# Side-chain chemistry at the interface between a minibinder and a thioesterase

A binder at this site on an Actinomycetota thioesterase had to fit helices and strands at once, covering nonpolar side chains while accommodating charged residues and exposed backbone groups. All structures and outcomes here were computed, with predicted complexes judged at their interface, and none was measured.

Target sequence: MSETLWDVERLTEATRQSVPMAAQTRVEVVEAERGRVVLRMPLEGNGNHIGTMYAGALFALCEFPGGTLFSTTFDASRYYPIVKGVDISFRKFAGTDITVEASMSEEEAARIAAAADEHGKADYDLVMELKDTGGNVVAISTNRYQMRSHGI

Starting binder: GDDDDDDEDDEYLRRYSRKVMKLFRELRKVERKLKKVKDPDGEEAKKLKKKIDSLEFKLLRLIFFLVKNN

Predicted complex (target, then binder):
Amino acid sequence: MSETLWDVERLTEATRQSVPMAAQTRVEVVEAERGRVVLRMPLEGNGNHIGTMYAGALFALCEFPGGTLFSTTFDASRYYPIVKGVDISFRKFAGTDITVEASMSEEEAARIAAAADEHGKADYDLVMELKDTGGNVVAISTNRYQMRSHGI
Amino acid sequence: GDDDDDDEDDEYLRRYSRKVMKLFRELRKVERKLKKVKDPDGEEAKKLKKKIDSLEFKLLRLIFFLVKNN
């Protein structure tokens, strides 16, 4: 897919249409470039009974970047991703809009692609910090993925 | 481990892979048609460009829906 698909408005719409719950969160892709994406979830509409972000919304926010980062990093005509698991730890109350950045170096992406070429699949992790508007880490996730070559 | 017990998961994943590949084949077919259009600003070219946009969006949606390994 072309780099013109890294338009953040288009990536936002694709995220919101991937599952109905994503649309309800009003999640936004705010930055996208090769090997790096930033998503934001508004507090409004995603609050719990005390007015901080619902833990399920934080889980959704940490899960959304996997596909977005894949689309800016790997060739979808050759590979496809699956999620194997997600570990999230809640560190502080999330009292604002929350952002998450996911990134992968070109060296690491090349290593993963080479392993998928040689073995048909390659596992990799993303470690992500979810941050409030003050830059405080409110949650940390470790997401486990497997990239597979098509046809296996 | 999870990685070793995947007969039904492998079949599901292969079906997902074929769905993605089918969309890429259709996308490339439409892209080739667009290259053959005589007037790049004409109505046929506009229709083909809209089809390409739609197919790329469907591919993005599939990518953004990650398949869990059972």
């Amino acid at each position: 897919m072309s780099e013109t698909l890294w338009d953040v408005e288009r990536l936002t719409e694709a995220t919101r249409q991937s599952v109905p719950m994503a649309a309800q969160t009003r999640v936004e892709v705010v930055e996208a470039e090769r090997g790096r994406v930033v998503l934001r979830m508004p507090l409004e509409g995603n609050g719990n009974h005390i007015g901080t972000m619902y833990a399920g919304a934080l889980f959704a926010l940490c899960e959304f970047p996997g596909g977005t980062l894949f689309s800016t990093t790997f060739d979808a005509s050759r590979y496809y991703p699956i999620v194997k698991g997600v570990d999230i730890s809640f560190r502080k109350f999330a009292g604002t809009d929350i952002t998450v950045e996911a990134s992968m170096s070109e060296e690491e992406a090349a290593r993963i692609a080479a392993a998928a070429d040689e073995h048909g699949k390659a596992d990799y992790d993303l470690v992500m910090e979810l941050k409030d508007t003050g830059g405080n880490v409110v949650a940390i996730s470790t997401n486990r993925y497997q990239m597979r070559s098509h046809g296996i | 481990g999870d990685d070793d017990d995947d007969d039904e998961d492998d079949e599901y994943l292969r079906r997902y892979s074929r769905k993605v590949m089918k969309l890429f084949r259709e996308l490339r077919k439409v892209e080739r048609k667009l290259k053959k259009v005589k007037d790049p600003d004409g109505e046929e070219a506009k229709k083909l460009k809209k089809k390409i946009d739609s197919l790329e969006f469907k591919l993005l949606r599939l990518i953004f829906f990650l398949v869990k390994n059972n």

The 70-residue binder presented two helices and a C-terminal loop. Each trial was compared with the reference, the best design up to that point, and its edits were discarded unless they improved on it.

## Arg61Lys, Ile63Val, Lys68Gln

Engineered into the reference, arginine 61 to lysine, isoleucine 63 to valine and lysine 68 to glutamine were predicted to preserve binding. In the second helix, Lys61 added a hydrogen bond to target Gln17, while the smaller Val63 kept target Phe70 but lost Ala76. In the loop, Gln68 formed a backbone hydrogen bond with target Val83. Gains and losses may have cancelled.

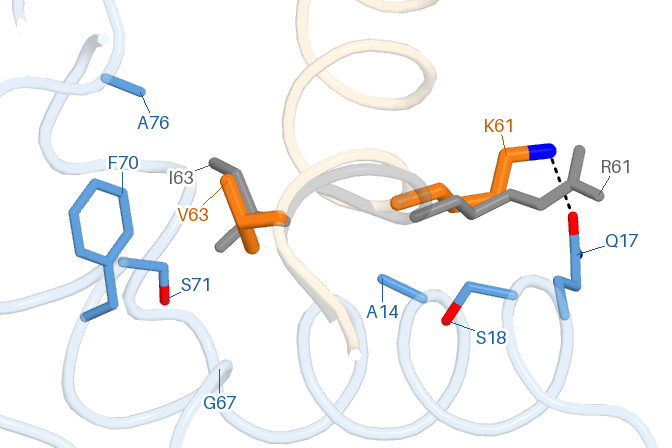
Ile63Val and Arg61Lys near target Gln17, Phe70 and Ala76, with old side chains gray, new ones orange and target residues blue. The close-ups each come from a single predicted structure, whose polar contacts are dashed; the text follows the consensus of the predictions, so the two can differ.

## Leu60Phe, Val67Ile, Lys68Ile

Against the reference, the variant with leucine 60 to phenylalanine, valine 67 to isoleucine and lysine 68 to isoleucine lost on predicted affinity. On the second helix, Phe60 reached target Leu5 but gave up Met1 and Ala14. Loop residue 67 lost its backbone hydrogen bond to target Val83, and Ile68 made no lasting contact, so the added hydrophobicity apparently fitted poorly.

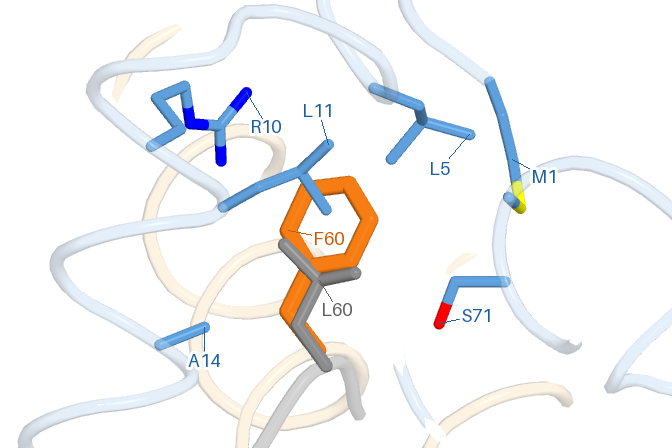
Leu60Phe beside target Met1, Leu5, Leu11 and Ala14.

## Val30Ala, Phe57Ile, Ile63Pro

In comparison to the reference, the binder carrying valine 30 to alanine, phenylalanine 57 to isoleucine and isoleucine 63 to proline showed a loss of computed affinity. Position 30 lay outside the interface. The Phe57 ring had spanned target Arg10, Glu13, Ala14 and Gln17, whereas isoleucine missed Ala14 and Gln17. Pro63 still met target Phe70 but may have distorted the second helix.

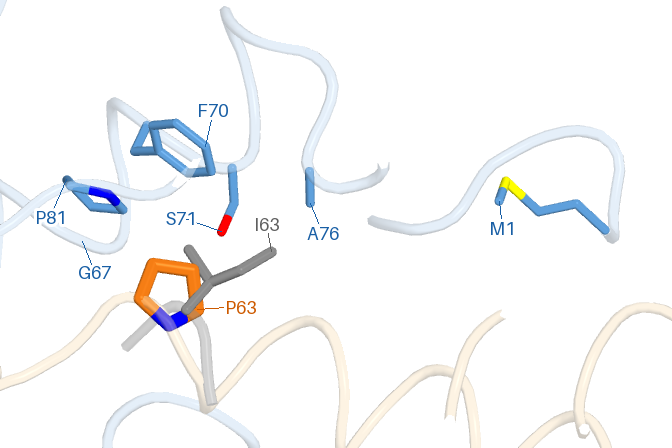
Ile63Pro near target Phe70, Ala76 and Pro81.

## Phe24Ile, Arg28Pro, Val67Ile

Together, phenylalanine 24 to isoleucine, arginine 28 to proline and valine 67 to isoleucine greatly loosened predicted binding. The variant could not be placed reliably, leaving its contacts unknown. In the reference's first helix, Phe24 covered target Met1, Ala76 and Ser77, and Arg28 hydrogen-bonded to Ser77. Proline, lacking a backbone NH, plausibly disrupted this helix.

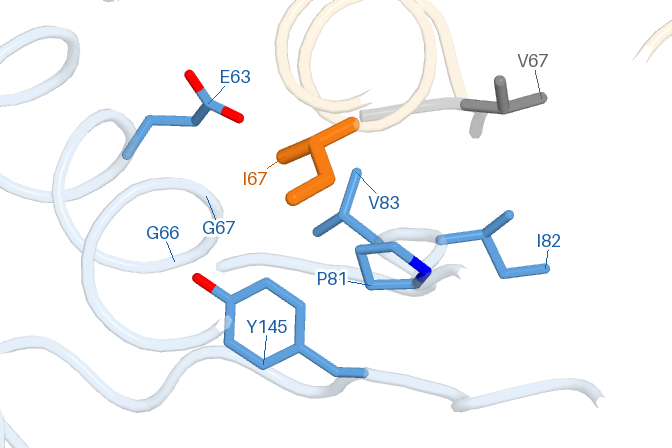
Val67Ile near target Pro81, Ile82 and Val83.

## Asp10Asn, Met21Arg, Leu60Asn

The variant with aspartate 10 to asparagine, methionine 21 to arginine and leucine 60 to asparagine lost heavily on predicted affinity. No trustworthy binding geometry emerged. The edits removed the charge paired with target Arg148, introduced one beside His150, and put a polar amide where leucine had met target Leu11 and Ala14. Any of these could have been costly.

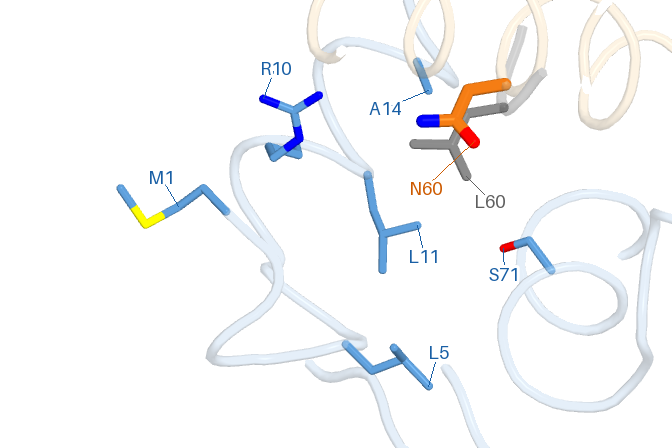
Leu60Asn near target Leu11 and Ala14.

## Met21Tyr, Arg61Phe, Val67Phe

The binder carrying methionine 21 to tyrosine, arginine 61 to phenylalanine and valine 67 to phenylalanine showed a large loss of modelled affinity. Its position on the target was uncertain. Rigid rings replaced side chains that had rested on target His150, Gln17 and Ile82, respectively, so crowding was a possible cause.

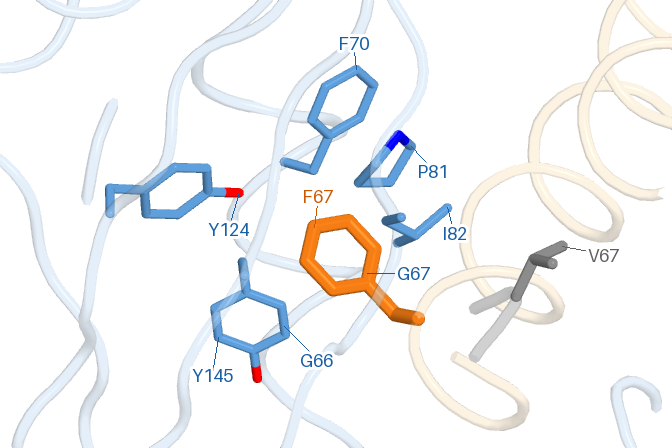
Val67Phe, laid onto the earlier design's pose, near target Phe70, Pro81 and Ile82.

## Asp10Asn, Leu13Met, Ile63Ala

Engineered into the reference, aspartate 10 to asparagine, leucine 13 to methionine and isoleucine 63 to alanine loosened predicted binding. In the first helix, neutral Asn10 gave up the salt bridge to target Arg148, and Met13 kept leucine's packing but lost its backbone hydrogen bond to target Tyr80. Ala63 only grazed target Phe70, probably being too short to cover it.

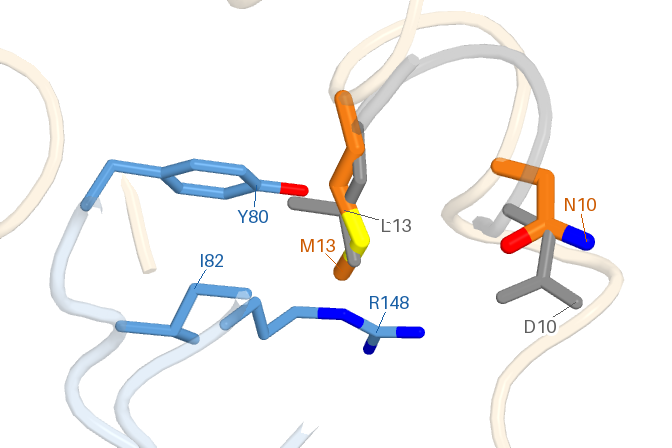
Leu13Met and Asp10Asn beside target Tyr80, Ile82 and Arg148.

## Val20Thr, Leu66Phe

Against the reference, valine 20 to threonine with leucine 66 to phenylalanine lost on computed affinity. Thr20, shaped like valine, stayed against target His150. In the loop, Phe66 kept target Pro81 but exchanged Val83 for Tyr80 and Ile82. Binder Val67 also lost its backbone hydrogen bond to Val83, suggesting that the ring displaced the loop.

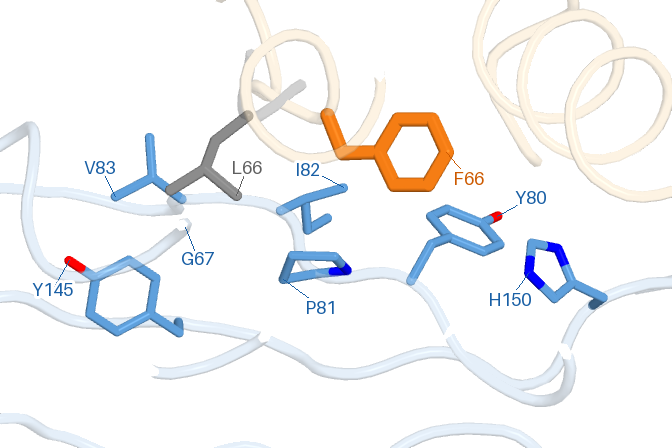
Leu66Phe among target Tyr80, Pro81, Ile82 and Val83.

## Phe24Tyr, Glu56Leu, Val67Ile

The binder carrying phenylalanine 24 to tyrosine, glutamate 56 to leucine and valine 67 to isoleucine showed a large drop in predicted affinity. Without a dependable complex, contacts could not explain it. Tyr24 added a hydroxyl to the ring that had covered target Ala76, and Leu56 removed a charge beside target Leu5. Ile67 recurred in losing variants but was never tested alone.

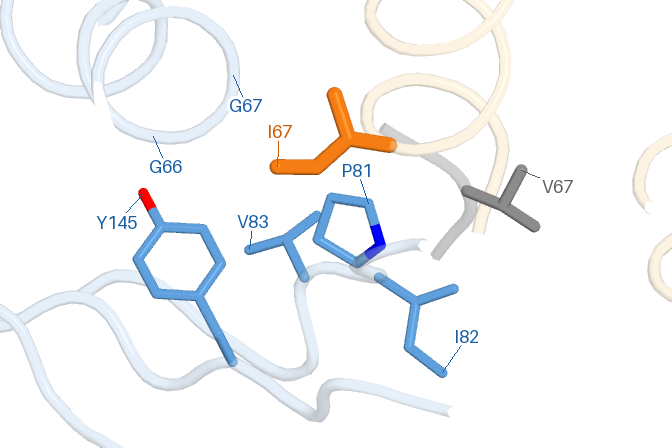
Val67Ile beside target Gly67, Ile82 and Val83.

## Tyr12Lys, Arg61Lys, Phe64Ile

Engineered into the reference, tyrosine 12 to lysine, arginine 61 to lysine and phenylalanine 64 to isoleucine tightened predicted binding. Position 12 had no persistent contact before or after, and Lys61 again hydrogen-bonded to target Gln17. Ile64, ending the second helix, kept target Ala14, Thr15 and Gly67 while releasing Leu11 and Thr68. A compact side chain may have seated better against these small residues. All three edits were carried forward.

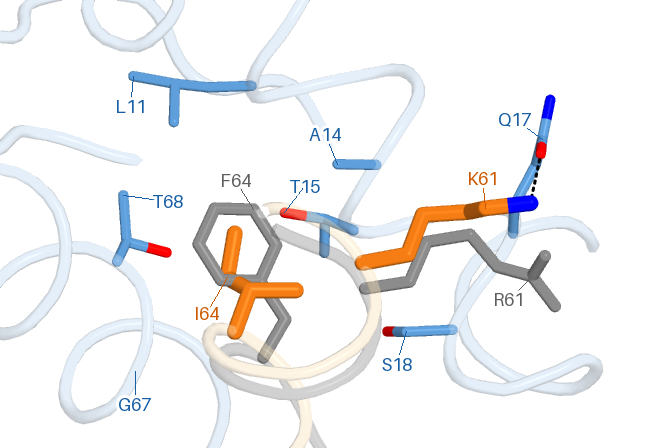
Phe64Ile and Arg61Lys near target Ala14, Thr15, Gln17 and Gly67.

## Ile63Val, Ile64Phe, Lys68Tyr

Against this reference, isoleucine 63 to valine, isoleucine 64 to phenylalanine and lysine 68 to tyrosine lost on predicted affinity. Val63 left target Phe70, Ser71 and Ala76, the restored Phe64 shifted from target Ala14 toward Ser18, and Tyr68 only brushed target Val83. This agreed with a preference for isoleucine at 64 without isolating it.

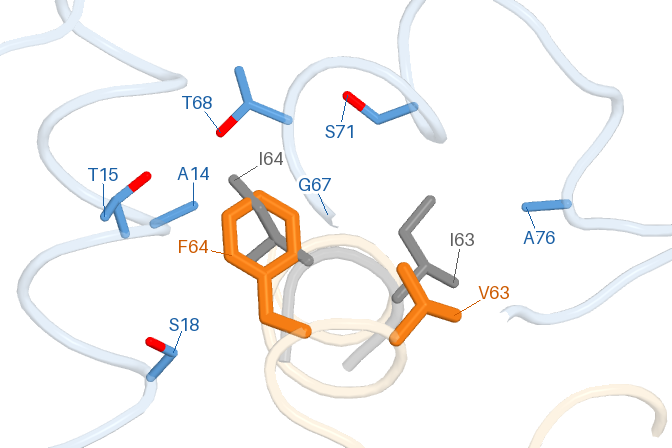
Ile64Phe and Ile63Val near target Ala14, Ser18, Ser71 and Ala76.

## Leu66Pro, Val67Pro

In comparison to the reference, the binder carrying leucine 66 to proline and valine 67 to proline showed a gain in computed affinity. Pro66 lay against target Gly67, Pro81 and Ile82. Where Val67 had by now only skimmed the strand, Pro67 made a backbone hydrogen bond to target Val83, presumably through its carbonyl. Binder Phe65 also gained target Thr15 and Phe64. Because proline restricts backbone rotation, the pair may have held the loop in a suitable shape. Both were retained.

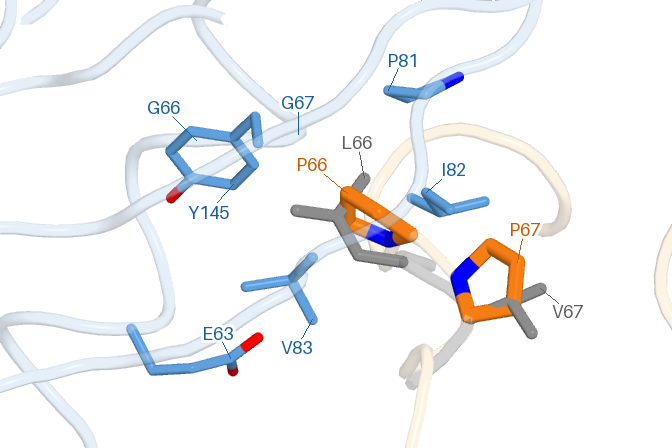
Leu66Pro and Val67Pro along target Pro81, Ile82 and Val83.

## Leu13Val, Asp53Ser, Pro66Arg

Engineered into the reference, leucine 13 to valine, aspartate 53 to serine and proline 66 to arginine loosened modelled binding. Val13 kept target Ile82 and added Tyr80. On the second helix, Ser53 hydrogen-bonded to target Arg10 but could not keep the salt bridge. Arg66 formed a new one with target Glu63, yet binder Phe65 lost target Thr15 and Ser18, perhaps because the loop had relaxed.

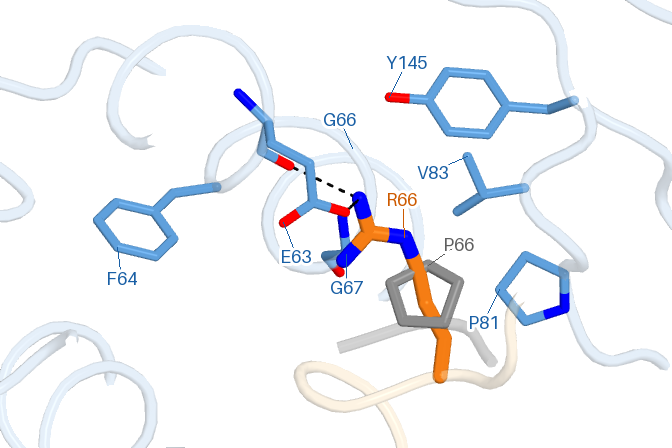
Pro66Arg near target Glu63, Pro81 and Val83.

## Val20Gln, Phe65Tyr, Pro67Gly

The variant with valine 20 to glutamine, phenylalanine 65 to tyrosine and proline 67 to glycine lost to the reference on predicted affinity. Gln20 still touched target His150. Phe65 had nestled among target Thr15, Ser18, Val19 and Phe64, whereas Tyr65 kept only Val19. Gly67 lost the backbone hydrogen bond to target Val83, as might be expected of a more flexible loop.

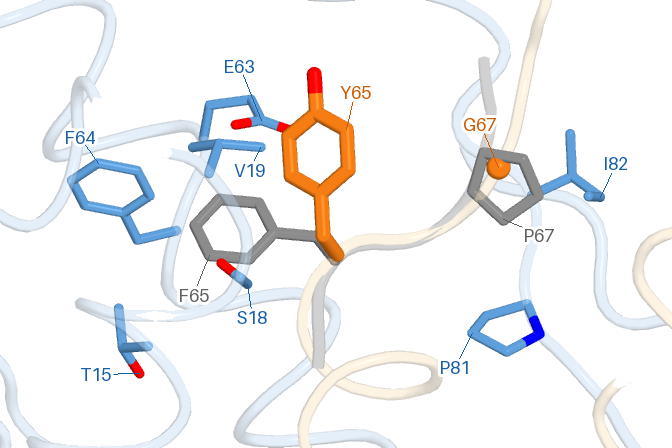
Phe65Tyr and Pro67Gly near target Thr15, Val19, Phe64 and Ile82.

## Arg28Trp, Leu59Ile, Lys68Val

The binder carrying arginine 28 to tryptophan, leucine 59 to isoleucine and lysine 68 to valine showed a gain in predicted affinity. Arg28 no longer held a stable contact in the reference, whereas Trp28 rested on target Ser77. Ile59 lost a marginal contact with target Met1. Val68 surrendered a salt bridge to target Glu63 but stayed on Val83, and valine's preference for extended backbones may have suited that strand. The three edits entered the reference.

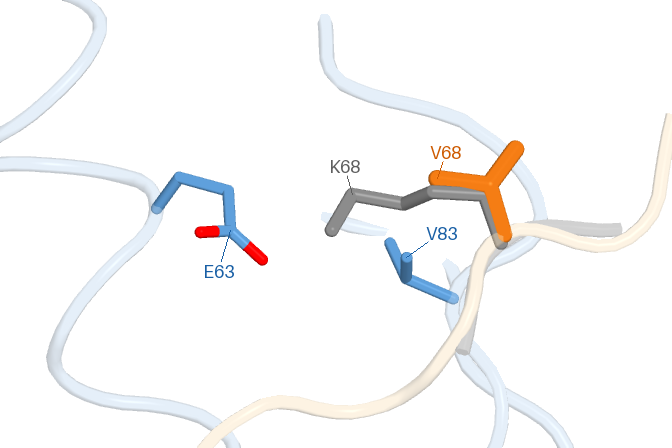
Lys68Val beside target Glu63 and Val83.

## Ser17Val, Leu60Gln, Pro66Ala

Engineered into the reference, serine 17 to valine, leucine 60 to glutamine and proline 66 to alanine greatly loosened predicted binding. Val17, on the first helix, lacked the hydroxyl that had hydrogen-bonded to target His150. Polar Gln60 bonded to the backbone of target Leu5 but lost Leu11. Pro66 had touched target Gly67, Pro81, Ile82, Val83 and Tyr145, whereas alanine reached only Pro81. Separate parts of the interface thus seemed to weaken together.

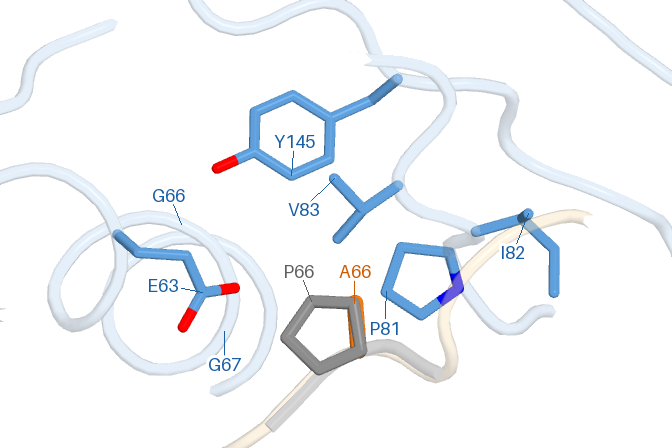
Pro66Ala near target Gly67, Pro81, Val83 and Tyr145.

## Glu31Asp, Glu56Lys

Against the reference, glutamate 31 to aspartate with glutamate 56 to lysine tied on computed affinity. Both helical positions lost contact with target Met1, and binder Asp53 lost its salt bridge to target Arg10. These interactions apparently contributed little, or were offset in ways the contacts did not reveal.

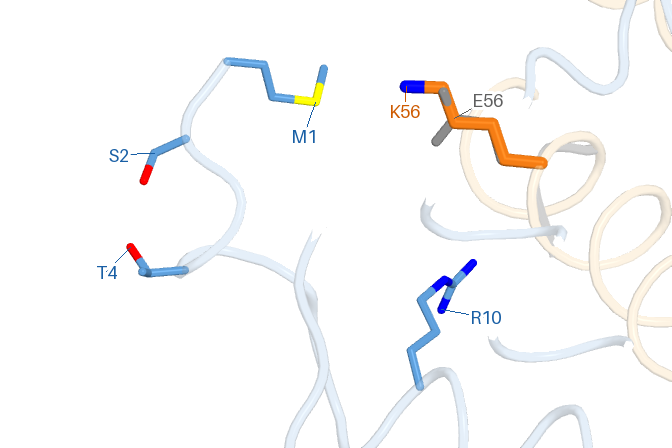
Glu56Lys near target Met1 and Arg10.

## Glu56Met, Phe57Gln, Phe65Trp

In comparison to the reference, the binder carrying glutamate 56 to methionine, phenylalanine 57 to glutamine and phenylalanine 65 to tryptophan showed a loss of predicted affinity. Met56 moved from target Met1 to Glu3 and Leu5. Gln57 traded the ring's broad packing for a hydrogen bond to the backbone of target Arg10, probably a poor exchange. The larger Trp65 reached target Glu63 but lost Thr15.

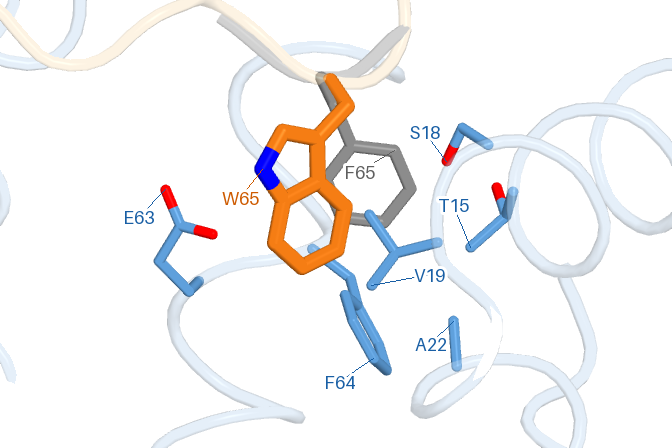
Phe65Trp among target Thr15, Val19, Glu63 and Phe64.

## The final design and the preferences of the site

The best design, from the trial that introduced Trp28, was predicted to bind far better than the start, with a confidently modelled interface. It carried Lys12, Trp28, Ile59, Lys61, Ile64, Pro66, Pro67 and Val68.

Final binder: GDDDDDDEDDEKLRRYSRKVMKLFRELWKVERKLKKVKDPDGEEAKKLKKKIDSLEFKILKLIIFPPVNN

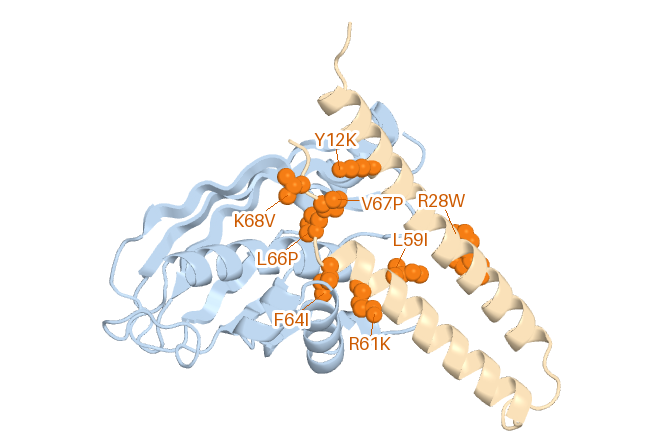
The final complex, with the target pale blue, the binder pale orange and side chains differing from the start as orange spheres.

Because edits came in groups, preferences at single positions remained inferences. In the binder's second helix, the predictions favored nonpolar coverage: phenylalanine at 57 across the target helix from Arg10 to Gln17, leucine at 60 and isoleucine at 64 against target Leu11 and Ala14, and isoleucine at 63 on target Phe70. Lys61 supplied a hydrogen bond to target Gln17. In the first helix, they favored a small hydrogen-bonding residue at 17 for target His150, with aromatics at 24 and 28 over target Ser77.

In the loop, the predictions favored phenylalanine at 65, prolines at 66 and 67, and valine at 68, with backbone hydrogen bonding to target Val83. They disfavored variants with polar residues at 57 or 60, proline within the helices, bulkier side chains at 65 to 67, or alanine or glycine replacing the loop prolines. Salt bridges were a poor guide to predicted affinity, and close packing with a restrained loop appeared to matter more.